# Mutating a minibinder against a LytTR family regulator

The target is a LytTR family transcriptional regulator from Saprospirales.

Target sequence: MKMIKLPNEALPLRSRYGGITRPPHSGRKVALPTIDGFIFKRVEQIVLLEAEGNYTSLQFADGSQILVCKTLRNTENMLARHPQFIRIHRSYTINLNHLEKYIRGKGGYVVMENGRNISVSNSRKPMFMQALEYYFGKGEE

Starting binder sequence: SLVRRANAAARSLLRQTRDPEARRIFRAALAEPPPRSAPPSDGERDFLEGMAGLLDQAGRLSPRTLRIIARQHARVLRRIARREQ

Co-folded model of the target and the binder:
Amino acid sequence: MKMIKLPNEALPLRSRYGGITRPPHSGRKVALPTIDGFIFKRVEQIVLLEAEGNYTSLQFADGSQILVCKTLRNTENMLARHPQFIRIHRSYTINLNHLEKYIRGKGGYVVMENGRNISVSNSRKPMFMQALEYYFGKGEE
Amino acid sequence: SLVRRANAAARSLLRQTRDPEARRIFRAALAEPPPRSAPPSDGERDFLEGMAGLLDQAGRLSPRTLRIIARQHARVLRRIARREQ
């Protein structure tokens, strides 16, 4: 094979050219593994993730749903660089940008913009309140 | 086989769900002889592995997710069977 060997000349262009950056988070897509191969969806359209056995159901702002052939944990790992996603229950991870209300108190739950009501696990409530204060109250120093 | 294990989970889901659409789809797919020889694609394998793992967890899935699983199961079996022709 006489093709150009990129590995030993392929220093990451981003390290050589300081002007090359990744797209803003709001414009990024995630590659979702399905039986049809990868489906590419804008991260901002994801309202929540729900564990369904060994799969993850992603619910989108347009009311559609995609079943990803990964566990909730592994699907969260695909979204790890997006700080808007937070686990609030063993079976639920929500996008804070689609949070409508948090009803506190006994049996506390969130209301999502798609109409879903989701319990916040008791053990997760302190960390969830801290995350809300950080995410929505950032810069209040 | 992986198809056989996934079909066992499909039978368990069929027995436990009340959702008429999911029941209809599972029943129709399970009435066909299962594919025997053609390998699944990577995505098909991942789906079937996840489905086989549901055998011990049947009954905890939402009706909406059950319909999607039923449709995917039927599609995967049909795609594998088509490759055997």

All structures and effects described here come from computational prediction rather than measurement.

## G43L

Problem: The starting binder is the incumbent, the best design so far. What does G43L in its helix 3 do?

Solution: Predicted binding is weaker, so the incumbent stays. Leucine packs against target I35, which glycine only grazes, but binder F47 loses its hold on target Y55, and binder Q72 leaves target I35. The added bulk may displace its neighbors.

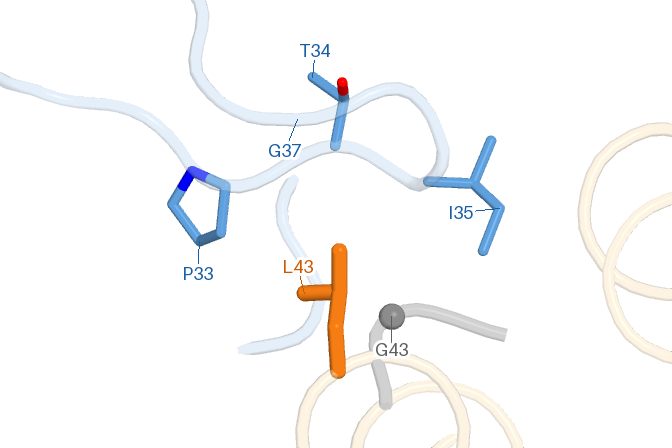
G43L near target T34 and I35, with the old side chain gray, the new one orange and target residues blue. Dashes in these pictures mark polar contacts in a single prediction; the text counts only contacts that most of the models share.

## R64Y

Problem: How does R64Y in helix 4 fare?

Solution: Predicted affinity is essentially unchanged, and R64 stays. Tyrosine keeps arginine's packing against target Q65 but loses the hydrogen bond. A new bond from binder S62 to target E52 may compensate.

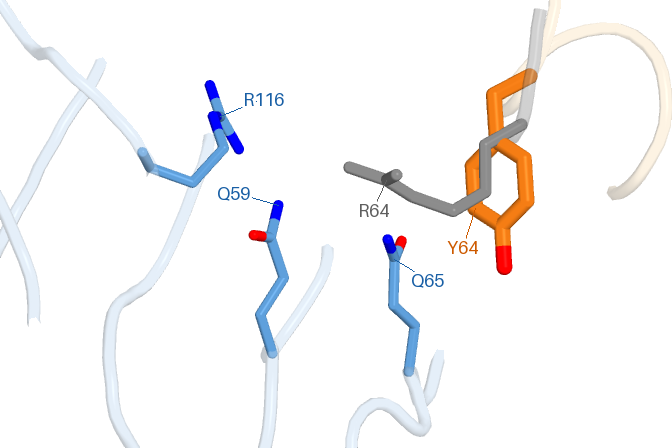
R64Y beside target Q59, Q65 and R116.

## D46N

Problem: What follows from D46N in helix 3?

Solution: The mutation is predicted to diminish binding and is dropped. Both residues merely brush target C69, so the contacts offer no explanation, though losing the negative charge may matter.

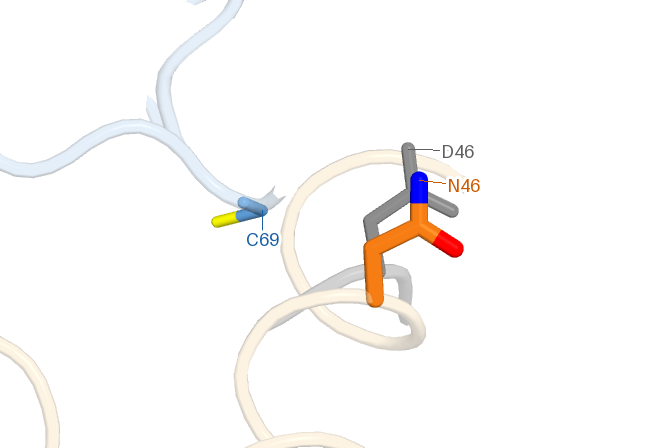
D46N beside target C69.

## R75S

Problem: What is the effect of R75S in helix 4?

Solution: Predicted affinity decreases, so R75 stays. Arginine forms a salt bridge with target D36, whereas the short, neutral serine only grazes target I35. The lost charge pairing is the likely cause.

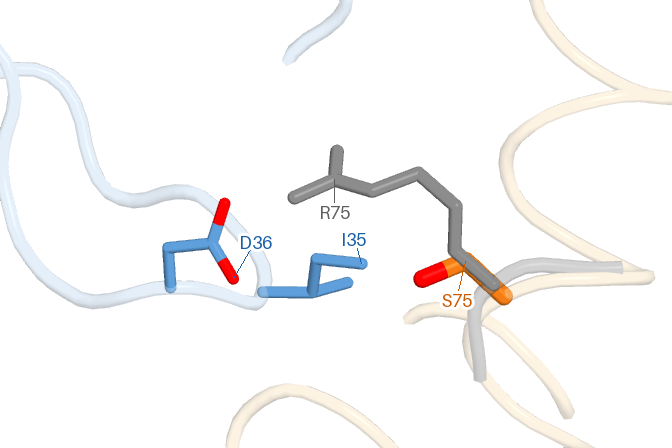
R75S near target I35 and D36.

## G50I

Problem: How does G50I in helix 3 compare with the incumbent?

Solution: Predicted binding is far weaker, and the variant is discarded. Glycine makes a backbone hydrogen bond with target N54, but with isoleucine no reliable binding arrangement emerges. This close approach probably leaves no room for a branched side chain.

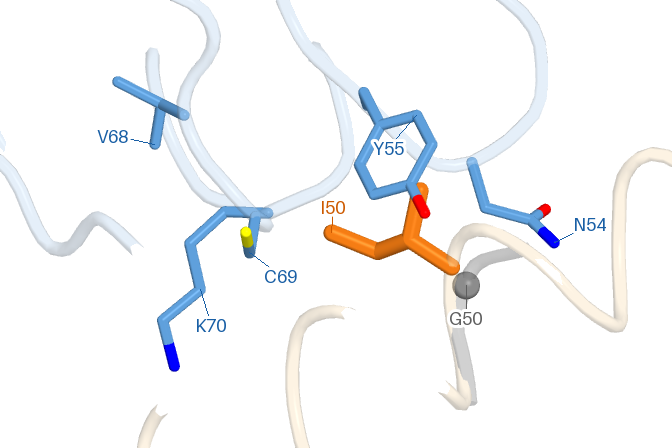
G50I overlaid on the incumbent's pose, near target N54, Y55 and C69.

## L61I

Problem: What does L61I do in the loop between helices 3 and 4?

Solution: It is expected to enhance affinity, and this variant becomes the incumbent. Leucine rests against target E52, while isoleucine rests against target G53, and binder S62 gains a hydrogen bond to target E52. Branching nearer the backbone may seat the loop better.

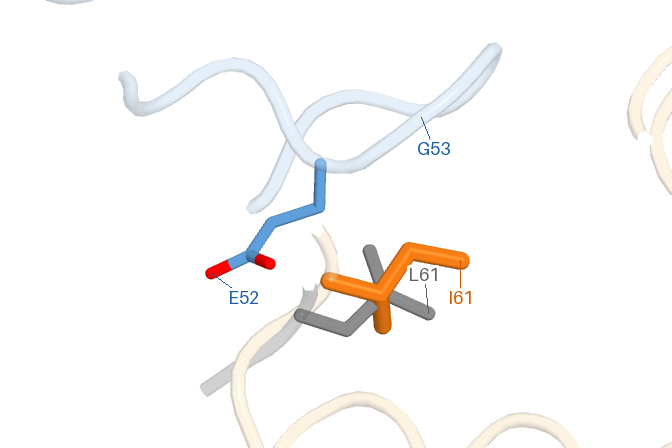
L61I beside target E52 and G53.

## M51L

Problem: With I61 in place, how does M51L in helix 3 fare?

Solution: Predicted binding is about the same, so M51 stays. Both hydrophobic residues make a backbone hydrogen bond with target Y55, an interaction that needs no particular side-chain group.

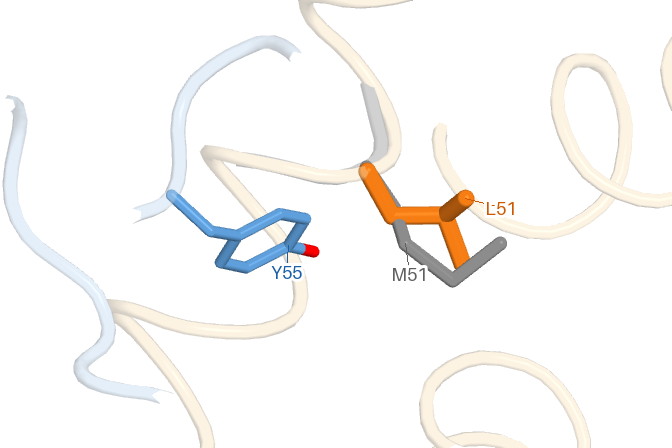
M51L beside target Y55, with the old binder overlaid on the new pose.

## M51V

Problem: What about M51V at the same position?

Solution: Predicted affinity decreases sharply, and the mutation is dropped. The contacts do not explain this: the backbone bond to target Y55 survives, and binder L54 and T65 even gain packing. Valine, shorter and less suited to helices than methionine or leucine, may support helix 3 poorly.

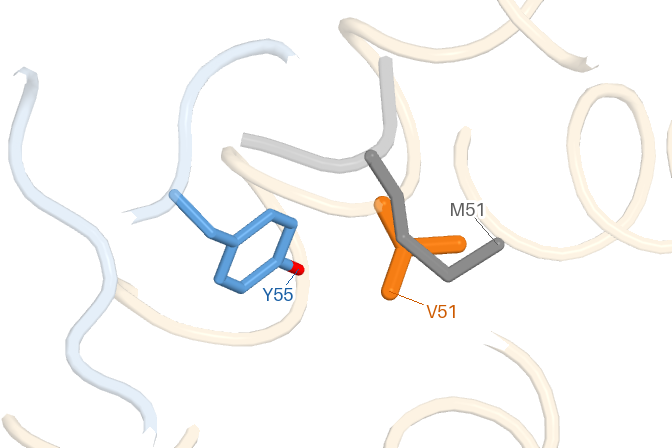
M51V beside target Y55.

## E44D, Q72H and V76I

Problem: What happens when E44D in helix 3 joins Q72H and V76I in helix 4?

Solution: Together they are expected to reduce affinity, and none is kept. Position 44 still skims target I35, and positions 72 and 76 still pack against it. Binder T65 gains packing on target L67, but binder R79 loses its salt bridge to target D36. That loss may matter, though no single mutation can be blamed.

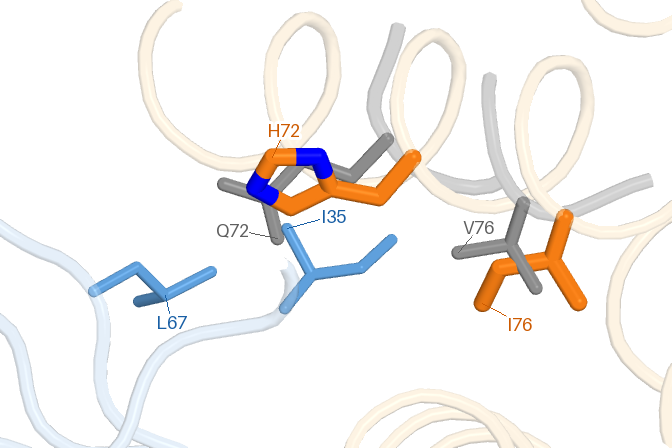
Q72H and V76I near target I35 and L67.

## G59T, R64E and R79F

Problem: How does the loop mutation G59T fare with R64E and R79F in helix 4?

Solution: Predicted binding is weaker, so the incumbent stays. Position 59 remains at the fringe of target G53, and E64 keeps a hydrogen bond to target Q65 but loses the packing. F79 gives up both the salt bridge to target D36 and the hydrogen bond to target I35's backbone, a plausible but unisolated cause.

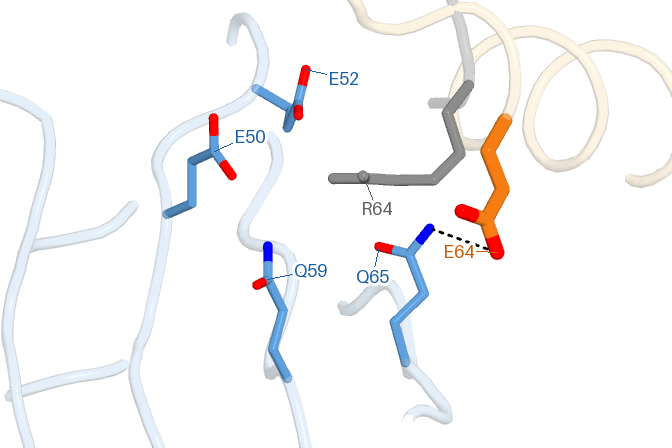
R64E near target E50, E52 and Q65.

## G53F, R64K and R79F

Problem: What results from G53F in helix 3 with R64K and R79F in helix 4?

Solution: The trio is predicted to diminish binding greatly and is discarded. No dependable pose is found, so new contacts cannot be read. Phenylalanine at 53 might crowd target N54, which glycine grazes, and F79 cannot pair with target D36. Their effects cannot be separated from that of R64K beside target Q65.

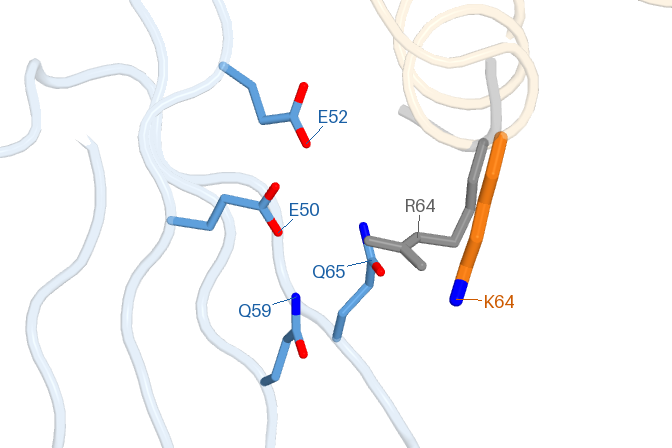
R64K overlaid on the incumbent's pose, near target E50, E52 and Q65.

## G53A, Q72E and V76T

Problem: How does G53A in helix 3 fare with Q72E and V76T in helix 4?

Solution: Predicted affinity decreases steeply, and all three are dropped. Position 53 still only brushes target N54, but positions 72 and 76 lose their packing on target I35, and binder R64 loses its hydrogen bond to target Q65. More polar neighbors probably suit the hydrophobic isoleucine poorly, although G53A may contribute.

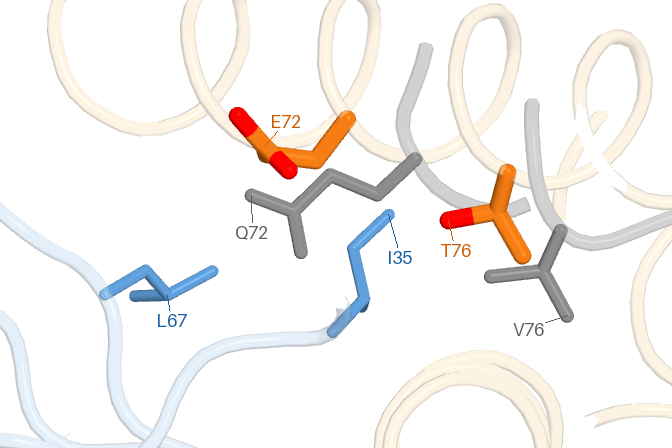
Q72E and V76T near target I35 and L67.

## D42E, L54Q and I68E

Problem: What do D42E and L54Q in helix 3 do alongside I68E in helix 4?

Solution: They are predicted to boost binding, making this variant the incumbent. Q54 keeps leucine's packing on target G53 and N54 and adds a hydrogen bond to the latter's backbone. Binder G53 also gains a backbone bond with target N54.

Position 42 has no lasting contact either way, E68 gives up isoleucine's packing on target Q65 and L67, and binder R60 approaches the like-charged target R90. The new hydrogen bonds may outweigh these costs, but this variant alone cannot assign credit.

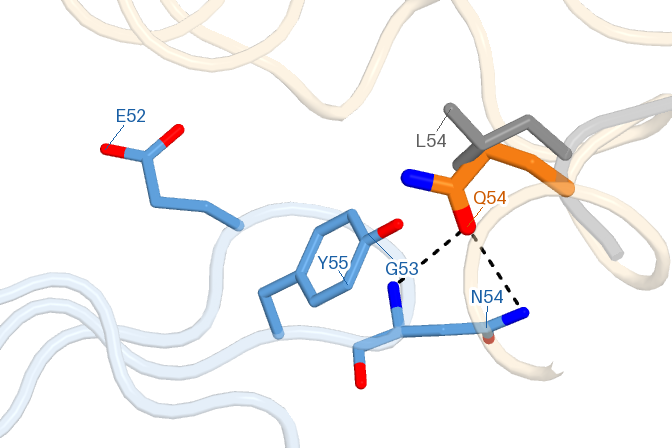
L54Q near target G53, N54 and Y55.

## Q54I

Problem: How does Q54I in helix 3 affect the new incumbent?

Solution: Predicted binding is weaker, so Q54 stays. Isoleucine packs on target Y55 instead of target G53 and N54, and its side chain cannot hydrogen-bond. Binder R60 also loses its backbone bond to target G53. New contacts from binder R64 and T65 to target Q65 apparently do not compensate.

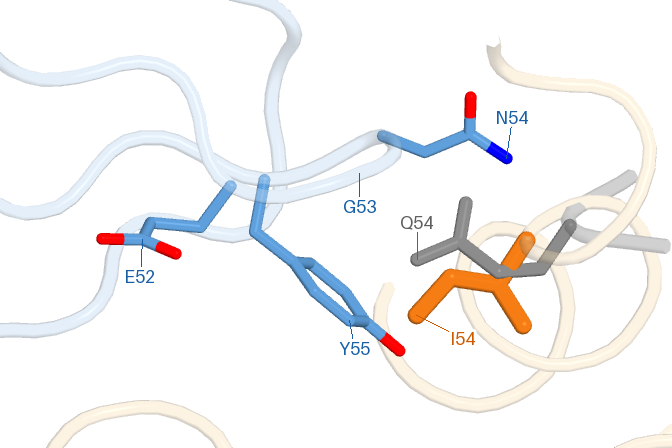
Q54I near target G53, N54 and Y55.

## M51L with Q54 present

Problem: What does M51L do in the incumbent carrying E42, Q54 and E68?

Solution: Predicted affinity increases, and the variant becomes the incumbent. The backbone bond to target Y55 persists, while binder D46 loses a salt bridge to target K70 and binder G53 loses its bond to target N54. These contacts do not explain the gain. The same mutation was neutral earlier, so its effect appears to depend on the surrounding sequence.

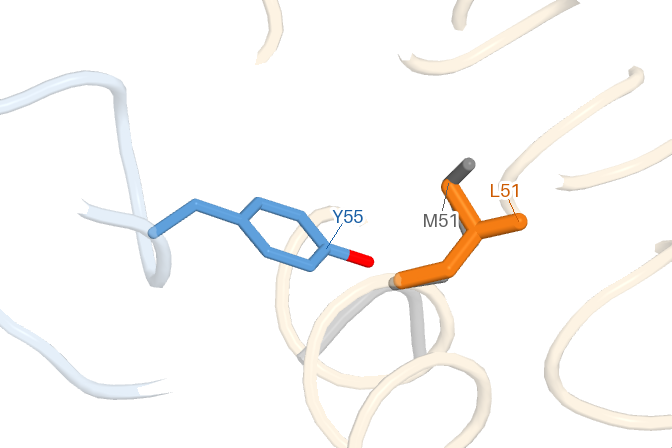
M51L beside target Y55.

## Q54L

Problem: What happens when Q54L restores the original residue in helix 3?

Solution: It is expected to reduce affinity greatly, so Q54 stays. Leucine still packs on target N54 but loses the hydrogen bond to its backbone and the packing on target G53. Together with Q54I, this suggests that glutamine's amide matters in these later designs.

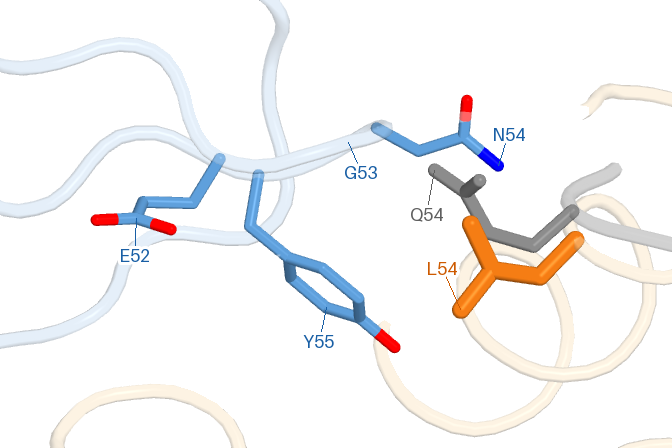
Q54L near target G53, N54 and Y55.

## The final design

The best design carries D42E, M51L, L54Q, L61I and I68E. Its predicted binding is far stronger than the starting binder's, and its interface is confidently modelled.

Final sequence: SLVRRANAAARSLLRQTRDPEARRIFRAALAEPPPRSAPPSEGERDFLEGLAGQLDQAGRISPRTLREIARQHARVLRRIARREQ

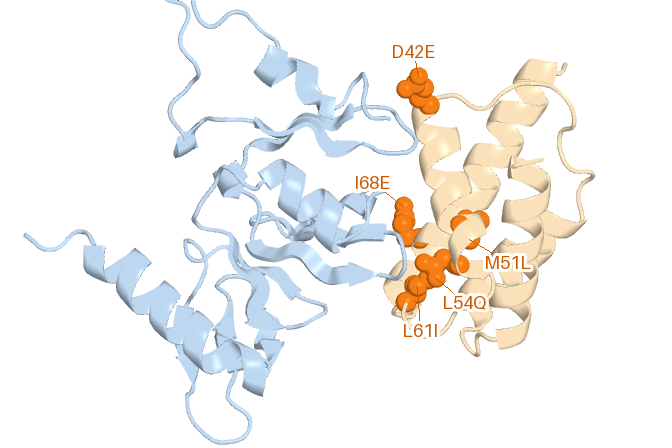
The final complex, with the target pale blue, the binder pale orange and the mutated side chains as orange spheres.

## What this target wants from a binder

Along target E52 to Y55, the predictions favor a close fit rich in hydrogen bonds. That means glycine at binder position 50, leucine at 51, glutamine at 54 and isoleucine at 61. Binder R60 bonds to target G53 through its backbone, while the hydroxyl-bearing binder S62 and T65 engage target E52.

Hydrophobic packing comes from binder F47, against target I35, Y55 and C69, and from binder I69, against target Y55, although neither was mutated. Binder Q72, R75 and V76 also surround target I35. Near target D36, the predictions favor arginine at binder positions 75 and 79, with R79 supplying the salt bridge in the final design.

The predictions disfavor bulk at binder positions 43 and 50, asparagine at 46, valine at 51, leucine or isoleucine in place of Q54, and serine at 75. Replacing binder G53 or R79, or making positions 72 and 76 more polar, also looks unfavorable, though that evidence comes only from combined mutations.